The target was a DUF3024 domain-containing protein.

Target sequence: MPDAQAASWKHLPAPKKRVKLPFDAIYTAEQYARLRQGRIPAEMEDKWFIYLDDGVLRFHRSWTGIWIYALRLDAVGDQWRAHDAWVNREADQYGCTDLETDRKLLARLVDGLLAAPRG

Starting nanobody, numbered sequentially along the chain: DVQLVESGGGLVQAGGSLGLSCAASGTIAKYYSMGWYRQAPGKQREMVATSLTDGRANYADSAKGRFTISRDNAKNTVYLQMNSLKPEDTAVYYCNYVYDRYAMGIEFYWGQGTQVTVSS

A model of the two together, with the target as the first chain:
């Protein structure tokens, strides 16, 4: 499966309101390759479009295109640091206001990417 | 609630064209998706084209280059222009409206469908 790119799926631009989301992790080059692959929706139950562009892993709801999370990935030696995340706080786009809920969901989405078959 | 009114189906010869329209009414969200799916006899319903409120769209591979989705936001209406029609495009075409409520799930509304028949 090819890596997800901006042209792979419909999505909206960044929200006007967003807040910093605590997230800091170190990944191997192999894990980075899985994160770079992202996720292209294939079935109706696929609720996320995720792609890496310009050093930022971008998390969109697949159906509405709404951009919920961003996560920066920077090379640090042989490894990759994931940090500098934000979450959408435009009420018309996204109603959640609980940062711990968002941190847990972002972590779950990242874990899902790391567990996916390399394709 | 959202109601969908579809129109534009019918019988057409291979190589011909048809336009479909679908108007949404009721309580319409600020951010939603509308689009077209189709189902041929004995097959699963498949995506044809979908559009976001800003006009960005996705197409099935079978539709690229032949079909164009467009929208009129003032009327909450989407259109599907289908050109160079083939017999394998024969199906019931369903409009849908999708609103993602995140914590409350995703809401799907479907039209009743309109038959498109392409004769050889």
């Amino acid at each position: 499966m090819p890596d997800a790119q901006a042209a792979s799926w419909k999505h909206l631009p960044a929200p006007k309101k967003r807040v910093k989301l605590p997230f800091d992790a170190i990944y191997t080059a192999e894990q980075y390759a899985r994160l770079r692959q992202g996720r292209i929706p294939a079935e109706m139950e696929d609720k996320w479009f995720i792609y890496l562009d310009d050093g930022v892993l971008r998390f969109h709801r697949s159906w509405t295109g709404i951009w919920i999370y961003a996560l920066r990935l920077d090379a640090v030696g042989d490894q990759w640091r994931a940090h500098d995340a934000w979450v959408n706080r435009e009420a018309d786009q996204y109603g959640c206001t609980d940062l711990e809920t968002d941190r847990k969901l972002l972590a779950r989405l990242v874990d899902g990417l790391l567990a996916a078959p390399r394709g | 609630d959202v109601q969908l009114v579809e129109s534009g189906g019918g019988l057409v010869q291979a190589g011909g064209s048809l336009g479909l329209s679908c108007a949404a009414s009721g309580t319409i969200a600020k951010y939603y998706s509308m689009g077209w799916y189709r189902q041929a006899p004995g097959k699963q319903r498949e995506m044809v084209a979908t559009s976001l409120t800003d006009g960005r769209a996705n197409y099935a591979d079978s539709a690229k280059g032949r079909f164009t989705i467009s929208r009129d936001n003032a009327k909450n209406t989407v259109y599907l222009q289908m050109n160079s029609l083939k017999p394998e495009d024969t199906a019931v075409y369903y409009c849908n409206y999708v609103y993602d409520r995140y914590a409350m799930g995703i809401e799907f509304y479907w039209g009743q469908g309109t038959q498109v028949t392409v004769s050889s």

Nothing was tested at the bench, so the structures and all effects on binding are computed predictions.

The first step combined Y32Q in CDR1 with L52V and N58L in CDR2. Y32 had only grazed target T64, but L52 lay against target K10, H11, L12 and T64, and N58 rested on target W9 and K10, hydrogen bonding to the K10 backbone. The combination was expected to hurt binding badly, and the starting design remained the template. No reliable pose emerged. Valine has less reach than leucine, and leucine cannot replace an amide's hydrogen bond, so either CDR2 mutation may have contributed.

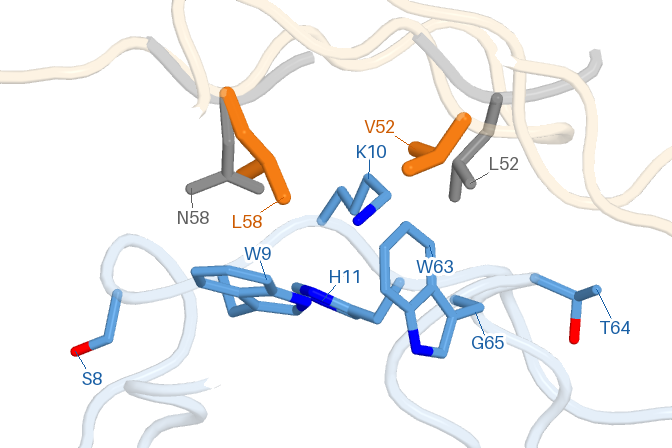
L52V and N58L, overlaid on the earlier pose near target W9, K10, H11 and T64, with old side chains gray, new ones orange and target residues blue. Here and below, any dashes link polar atoms that lie close in one sampled model; the description keeps to bonds found in a majority of the models.

Next came N58R and F108P, replacing that same amide beside target K10 and a CDR3 ring that leaned on target W63. These were predicted to hurt severely and were dropped. The complex could not be modelled with confidence. Arginine would bring positive charge close to a lysine, while proline would remove the ring and constrain the backbone, but the two effects were not separated.

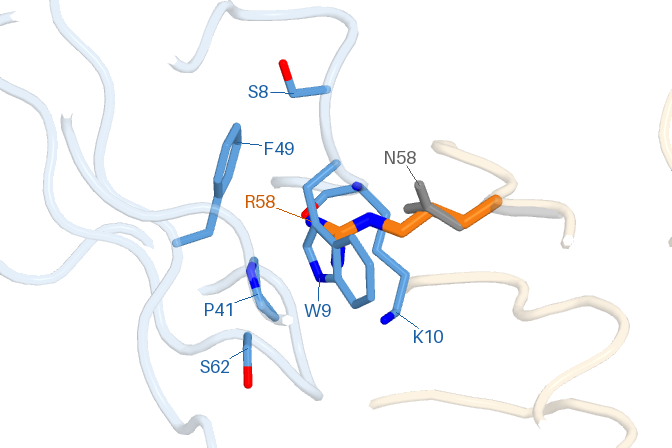
N58R, overlaid on the earlier pose near target S8, W9 and K10.

The third step made R56T in CDR2 and M104Q in CDR3. R56 had hydrogen bonded to the backbone of target H11, whereas M104 had no stable partner on the target. This pair was expected to help, and it became the template. T56 gave up the hydrogen bond and settled against target K10, and Q104 stayed clear of the interface. Removing a positive charge near that lysine may have been useful, though the gain belonged to the pair.

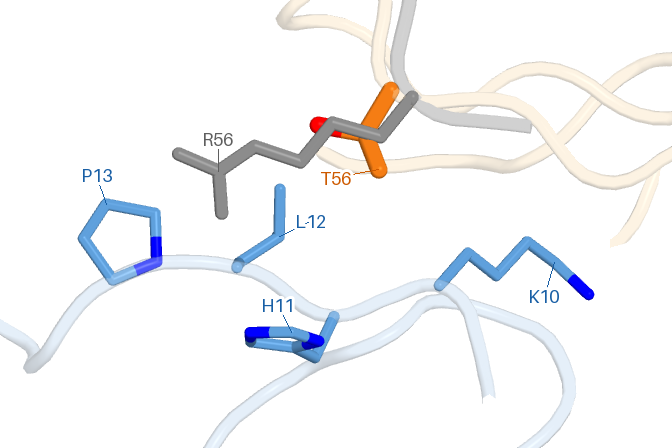
R56T beside target K10, H11, L12 and P13.

Y99F and R101K followed, both in CDR3. Y99 had brushed target T64 and D92, and R101 had lightly touched target A91, Q93, Y94 and G95. The expected effect was to hurt considerably, so the template stood. There was no trustworthy pose to inspect, and such faint contacts did little to explain why two conservative mutations should cost so much.

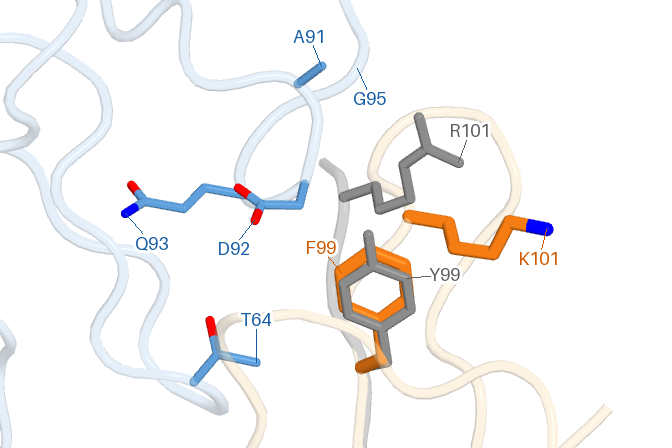
Y99F and R101K near target T64, A91, D92, Q93 and G95.

Step five paired N58Q with I106T in CDR3. N58 still met target W9 and K10, backbone hydrogen bond included, and I106 only skimmed target W63. Together they were predicted to help, and both were carried forward. Q58 preserved the asparagine's contacts, and T106 lay against target K47. Elsewhere, binder Y102 gained a hydrogen bond to target Y69, while binder T50 lost one to target K10 and binder D100 slipped off target T64. Unlike leucine or arginine, glutamine kept a neutral amide at 58, which probably suited the backbone there.

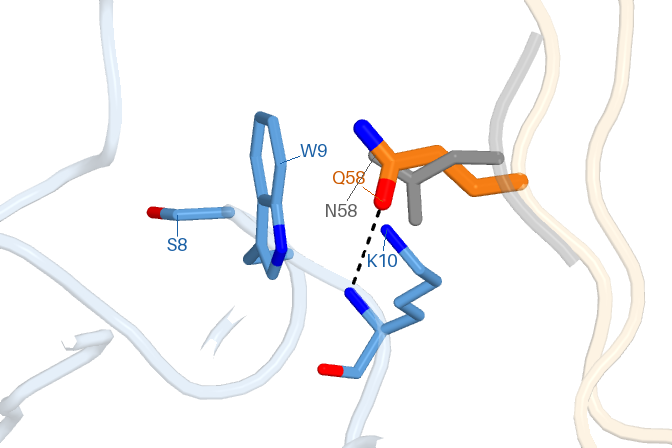
N58Q beside target S8, W9 and K10.

The next step introduced D54A in CDR2, where the aspartate rested on target L12, and F108L, where the ring rested on target W63. They were expected to hurt and were not kept. A54 hardly reached its partner, and L108 had no lasting contact. Binder S33 and T50 found hydrogen bonds to target K10, and framework Y37 met target M44, but packing on target D92 and R61 and the bond to target Y69 were lost. Both smaller side chains seemingly left target surface uncovered.

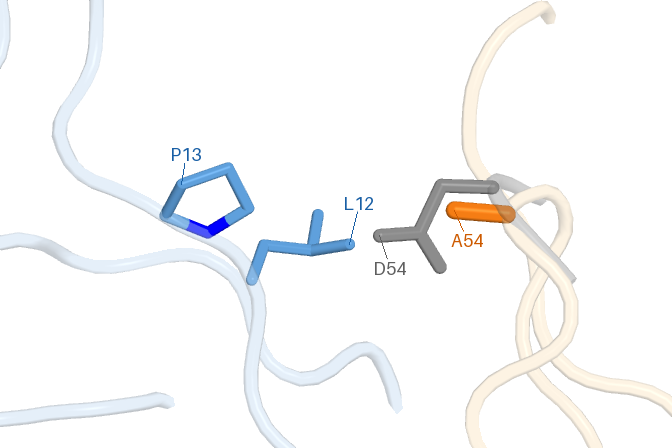
D54A beside target L12 and P13.

Step seven changed only D100V, at a CDR3 aspartate that sat against target R61 and formed a salt bridge with it. This was predicted to hurt a great deal, and the template was retained. No convincing pose was found. Valine offers the arginine neither a countercharge nor a hydrogen bond acceptor, so losing the ion pair was the likely cause.

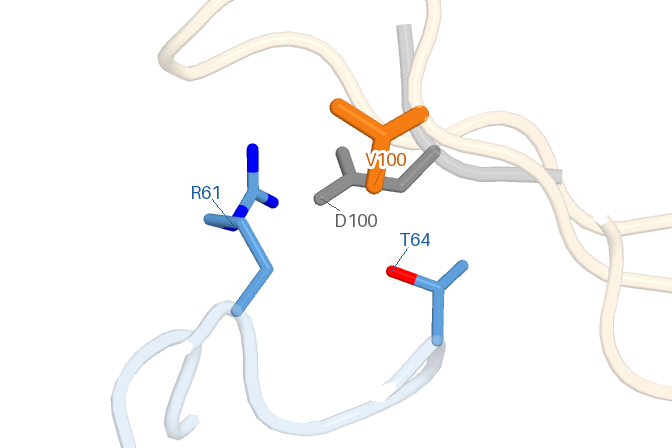
D100V near target R61 and T64.

Y31H in CDR1 was then tried with T56I. Y31 had hydrogen bonded to target E90 and lain across target D92 and Q93, while T56 touched target K10. The expectation was that they would hurt substantially, and neither was kept. H31 still met D92 and Q93 but lost the bond to E90, perhaps because histidine is shorter. I56 shifted to target L12, and binder T106 left target K47, so the tyrosine was not the only suspect.

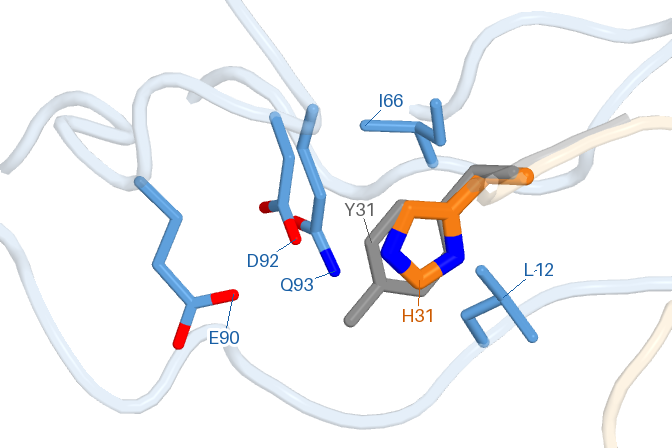
Y31H among target L12, I66, E90, D92 and Q93.

The ninth step was T53Y alone, at a CDR2 position with no persistent target contact. It was expected to help and entered the template. The tyrosine did not engage the target either. Its neighbour L52, however, now also reached target G65, and binder Y99 hydrogen bonded to the backbone of target D92. Binder K30 lost its salt bridge to that aspartate, and the contacts with target Y69 and K47 lapsed. The benefit was presumably indirect, perhaps through the way the larger ring supported the loops.

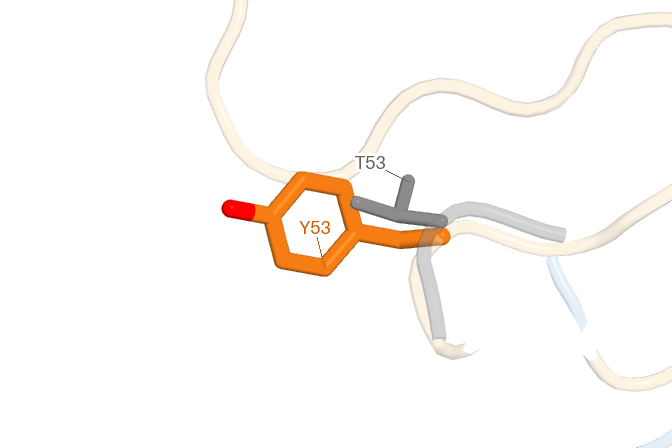
T53Y, with no target residue close enough to be drawn.

R101S and T106S came next. In this template, R101 hydrogen bonded to the backbone of target A91 and made a backbone-to-backbone bond with target G95, whereas T106 just grazed target K47 and R61. The two serines were predicted to hurt markedly and were discarded. S101 lost hold of the target, S106 only brushed target R61 and W63, and binder Y99 lost its backbone bond. The K30 salt bridge returned, binder D100 bonded to target T64 and binder Y102 met target C96, without making up the loss. Arginine may have been anchoring CDR3, which would also fit the earlier result with lysine.

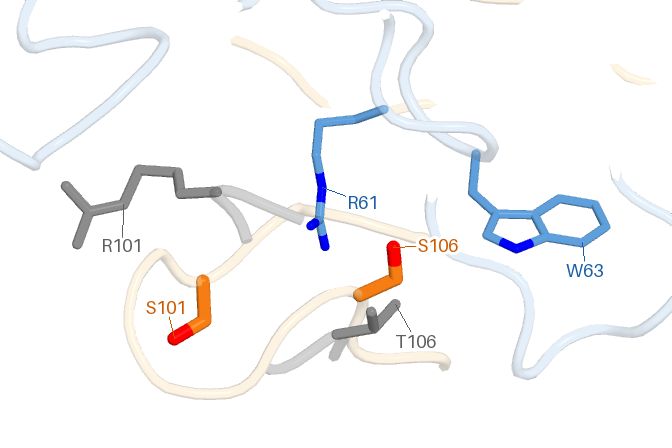
R101S and T106S near target R61 and W63, with the old binder overlaid on the new pose.

Step eleven combined Y31L with T106S, replacing the ring over target D92 and Q93 and the threonine that skimmed target K47 and R61. This too was expected to hurt heavily, leaving the template unchanged. The binder could not be placed reliably. Leucine may be a poor substitute for a flat, polar-tipped ring against these polar residues, although T106S had now appeared in two poor variants and could have shared the blame.

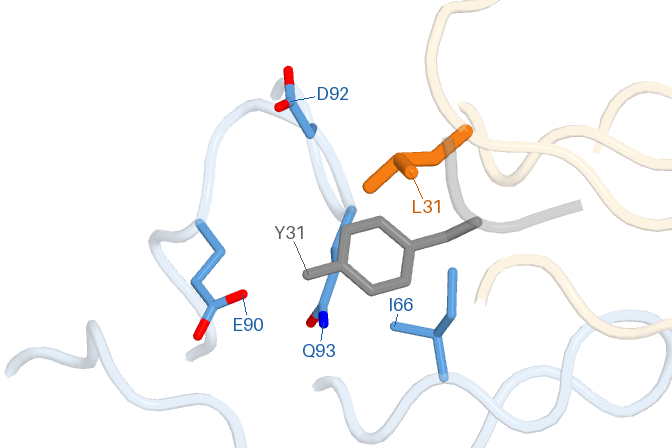
Y31L near target I66, E90, D92 and Q93.

The twelfth step made L52A and F108A. L52 had spanned target K10, H11, L12, T64 and G65, and F108 had leaned on target W63. The prediction was that they would hurt greatly, and they were set aside. A52 kept only L12, and A108 had no stable contact. Binder S33 moved against target T64 and T56 against target K10, while T50 traded its packing on that lysine for a hydrogen bond. These adjustments apparently could not replace the lost hydrophobic bulk.

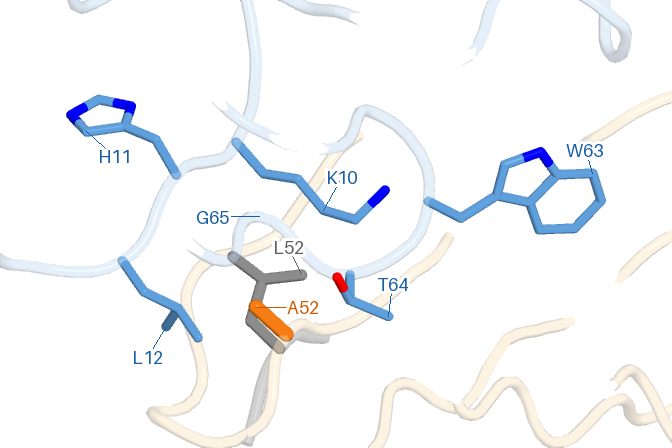
L52A among target K10, H11, L12, W63, T64 and G65.

Y31Q, N96I and F108Y were then made together. Y31 covered target D92 and Q93, N96 in CDR3 barely reached target W63, and F108 lay against it. The set was expected to hurt, and the template stayed. I96 and Y108 both packed against W63, and Y108 added hydrogen bonds to it and to target K47. Q31, though, retained only Q93, and binder Y99 lost its bond to the target D92 backbone. The losses around D92 may have outweighed the gains around W63.

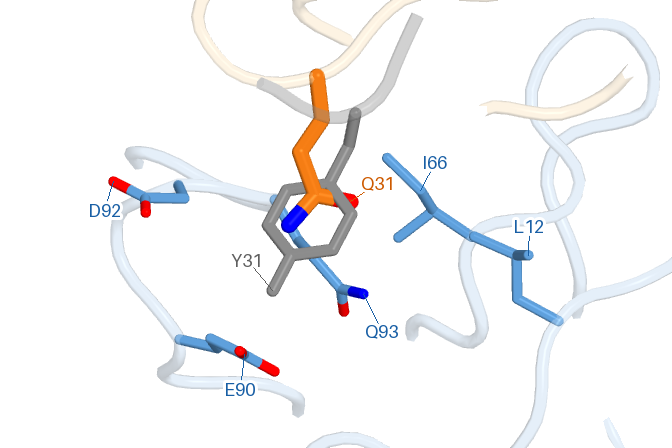
Y31Q among target L12, I66, E90, D92 and Q93.

Step fourteen was S33V, at a CDR1 serine that hydrogen bonded to the backbone of target W63. By itself it was predicted to hurt sharply, and it was rejected. V33 pressed against target T64 instead, and binder L52 lost touch with target G65. The site probably needed a small hydroxyl, since valine could not bond to the backbone and its branch may have crowded the target loop.

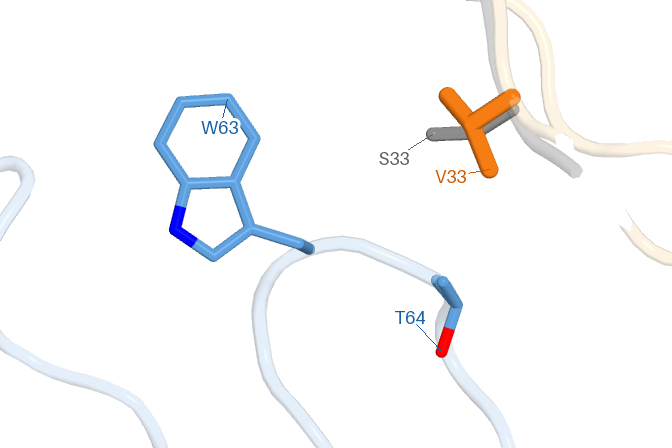
S33V beside target W63 and T64.

D100V was then repeated on the current template, where the aspartate still formed its salt bridge with target R61. Once more it was expected to hurt badly and was dropped. The absence of a credible pose in a second background strengthened the case for that charge pair.

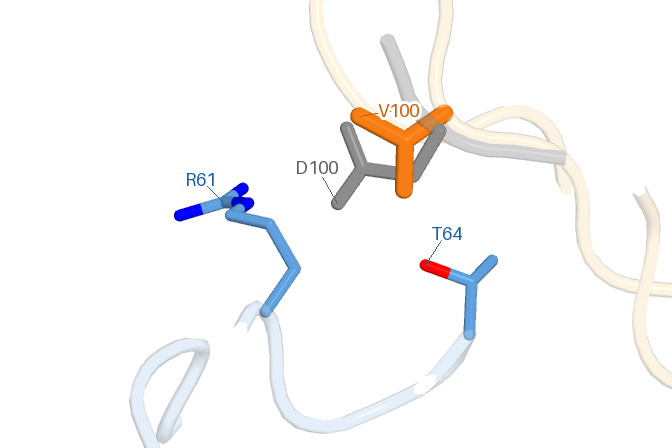
D100V, overlaid on the earlier pose near target R61 and T64.

The following step joined T50I in CDR2 with V98P in CDR3. T50 had rested on target K10 and V98 on target W63. They were predicted to hurt severely, so the template held. No dependable pose resulted. Isoleucine removed a hydroxyl that had sometimes bonded to the lysine, and proline may have distorted the base of CDR3, but neither was tested alone.

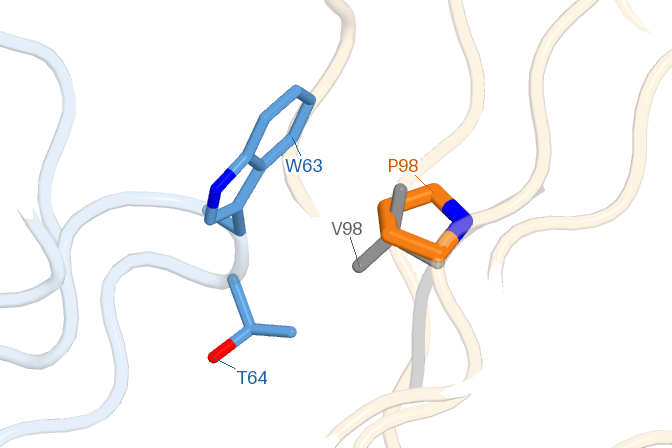
V98P, overlaid on the earlier pose near target W63 and T64.

Step seventeen brought A29F and Y32N in CDR1 together with Y99F. Neither A29 nor Y32 had a lasting target contact, while Y99 hydrogen bonded to the backbone of target D92. The three were expected to help, and all were kept. F29 and N32 stayed off the target, and F99 lost the hydrogen bond and merely grazed target T64, so the contacts did not explain the gain. Y99F was evidently tolerable here, which cast more suspicion on R101K in step four, although the backgrounds differed.

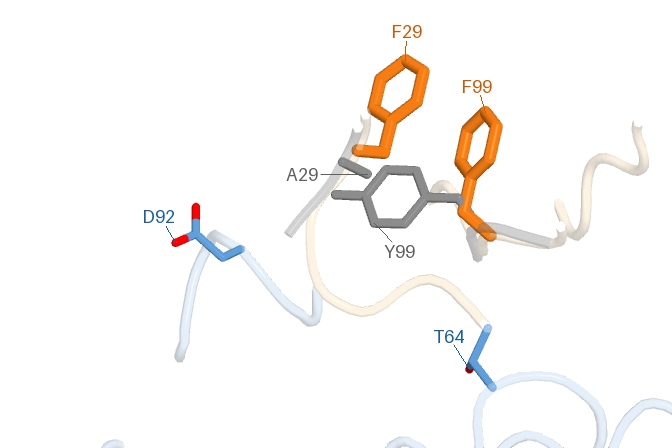
Y99F and A29F, shown with target T64 and D92.

That design was the best of the run, with a confidently modelled interface and predicted binding far better than at the start. It carried A29F, Y32N, T53Y, R56T, N58Q, Y99F, M104Q and I106T.

Final sequence: DVQLVESGGGLVQAGGSLGLSCAASGTIFKYNSMGWYRQAPGKQREMVATSLYDGTAQYADSAKGRFTISRDNAKNTVYLQMNSLKPEDTAVYYCNYVFDRYAQGTEFYWGQGTQVTVSS

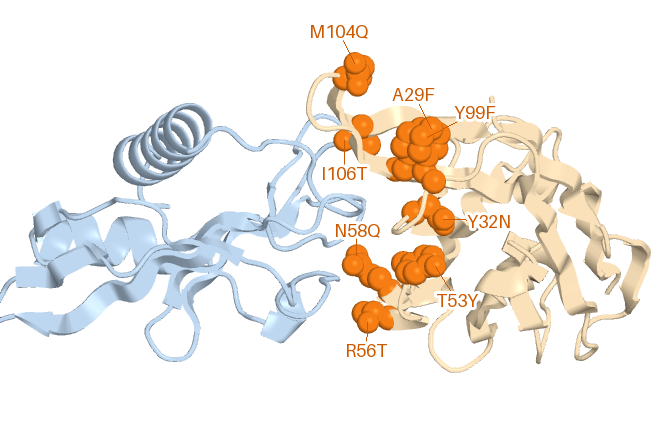
The whole final complex, with the target pale blue, the binder pale orange and side chains that differ from the start as orange spheres.

The predictions favored a binder that held the target's W9 to L12 stretch, its R61 to G65 segment and its D92 to Y94 loop together. The clearest preferences, from single mutations, were for an aspartate at binder 100 facing target R61 and a small hydroxyl at binder 33 bonding to the target W63 backbone. Valine was costly at both.

The other preferences came from combined mutations and were less certain. In CDR2 they were leucine at 52 to bridge target K10 to L12 with T64 and G65, a neutral amide at 58 for the target K10 backbone, threonine at 50 and aspartate at 54. Target W63 was best covered by binder V98 and F108, with T106 alongside bonding to target R61. The target's D92 to Y94 loop was met by binder K30, Y31 and Y102, and arginine was favored at 101. The predictions argued against shrinking 52 or 108, replacing Y31, or putting proline at 98 or 108. They left room for change away from the contacts, as with tyrosine at 53, and extra hydrogen bonds did not by themselves make a better design.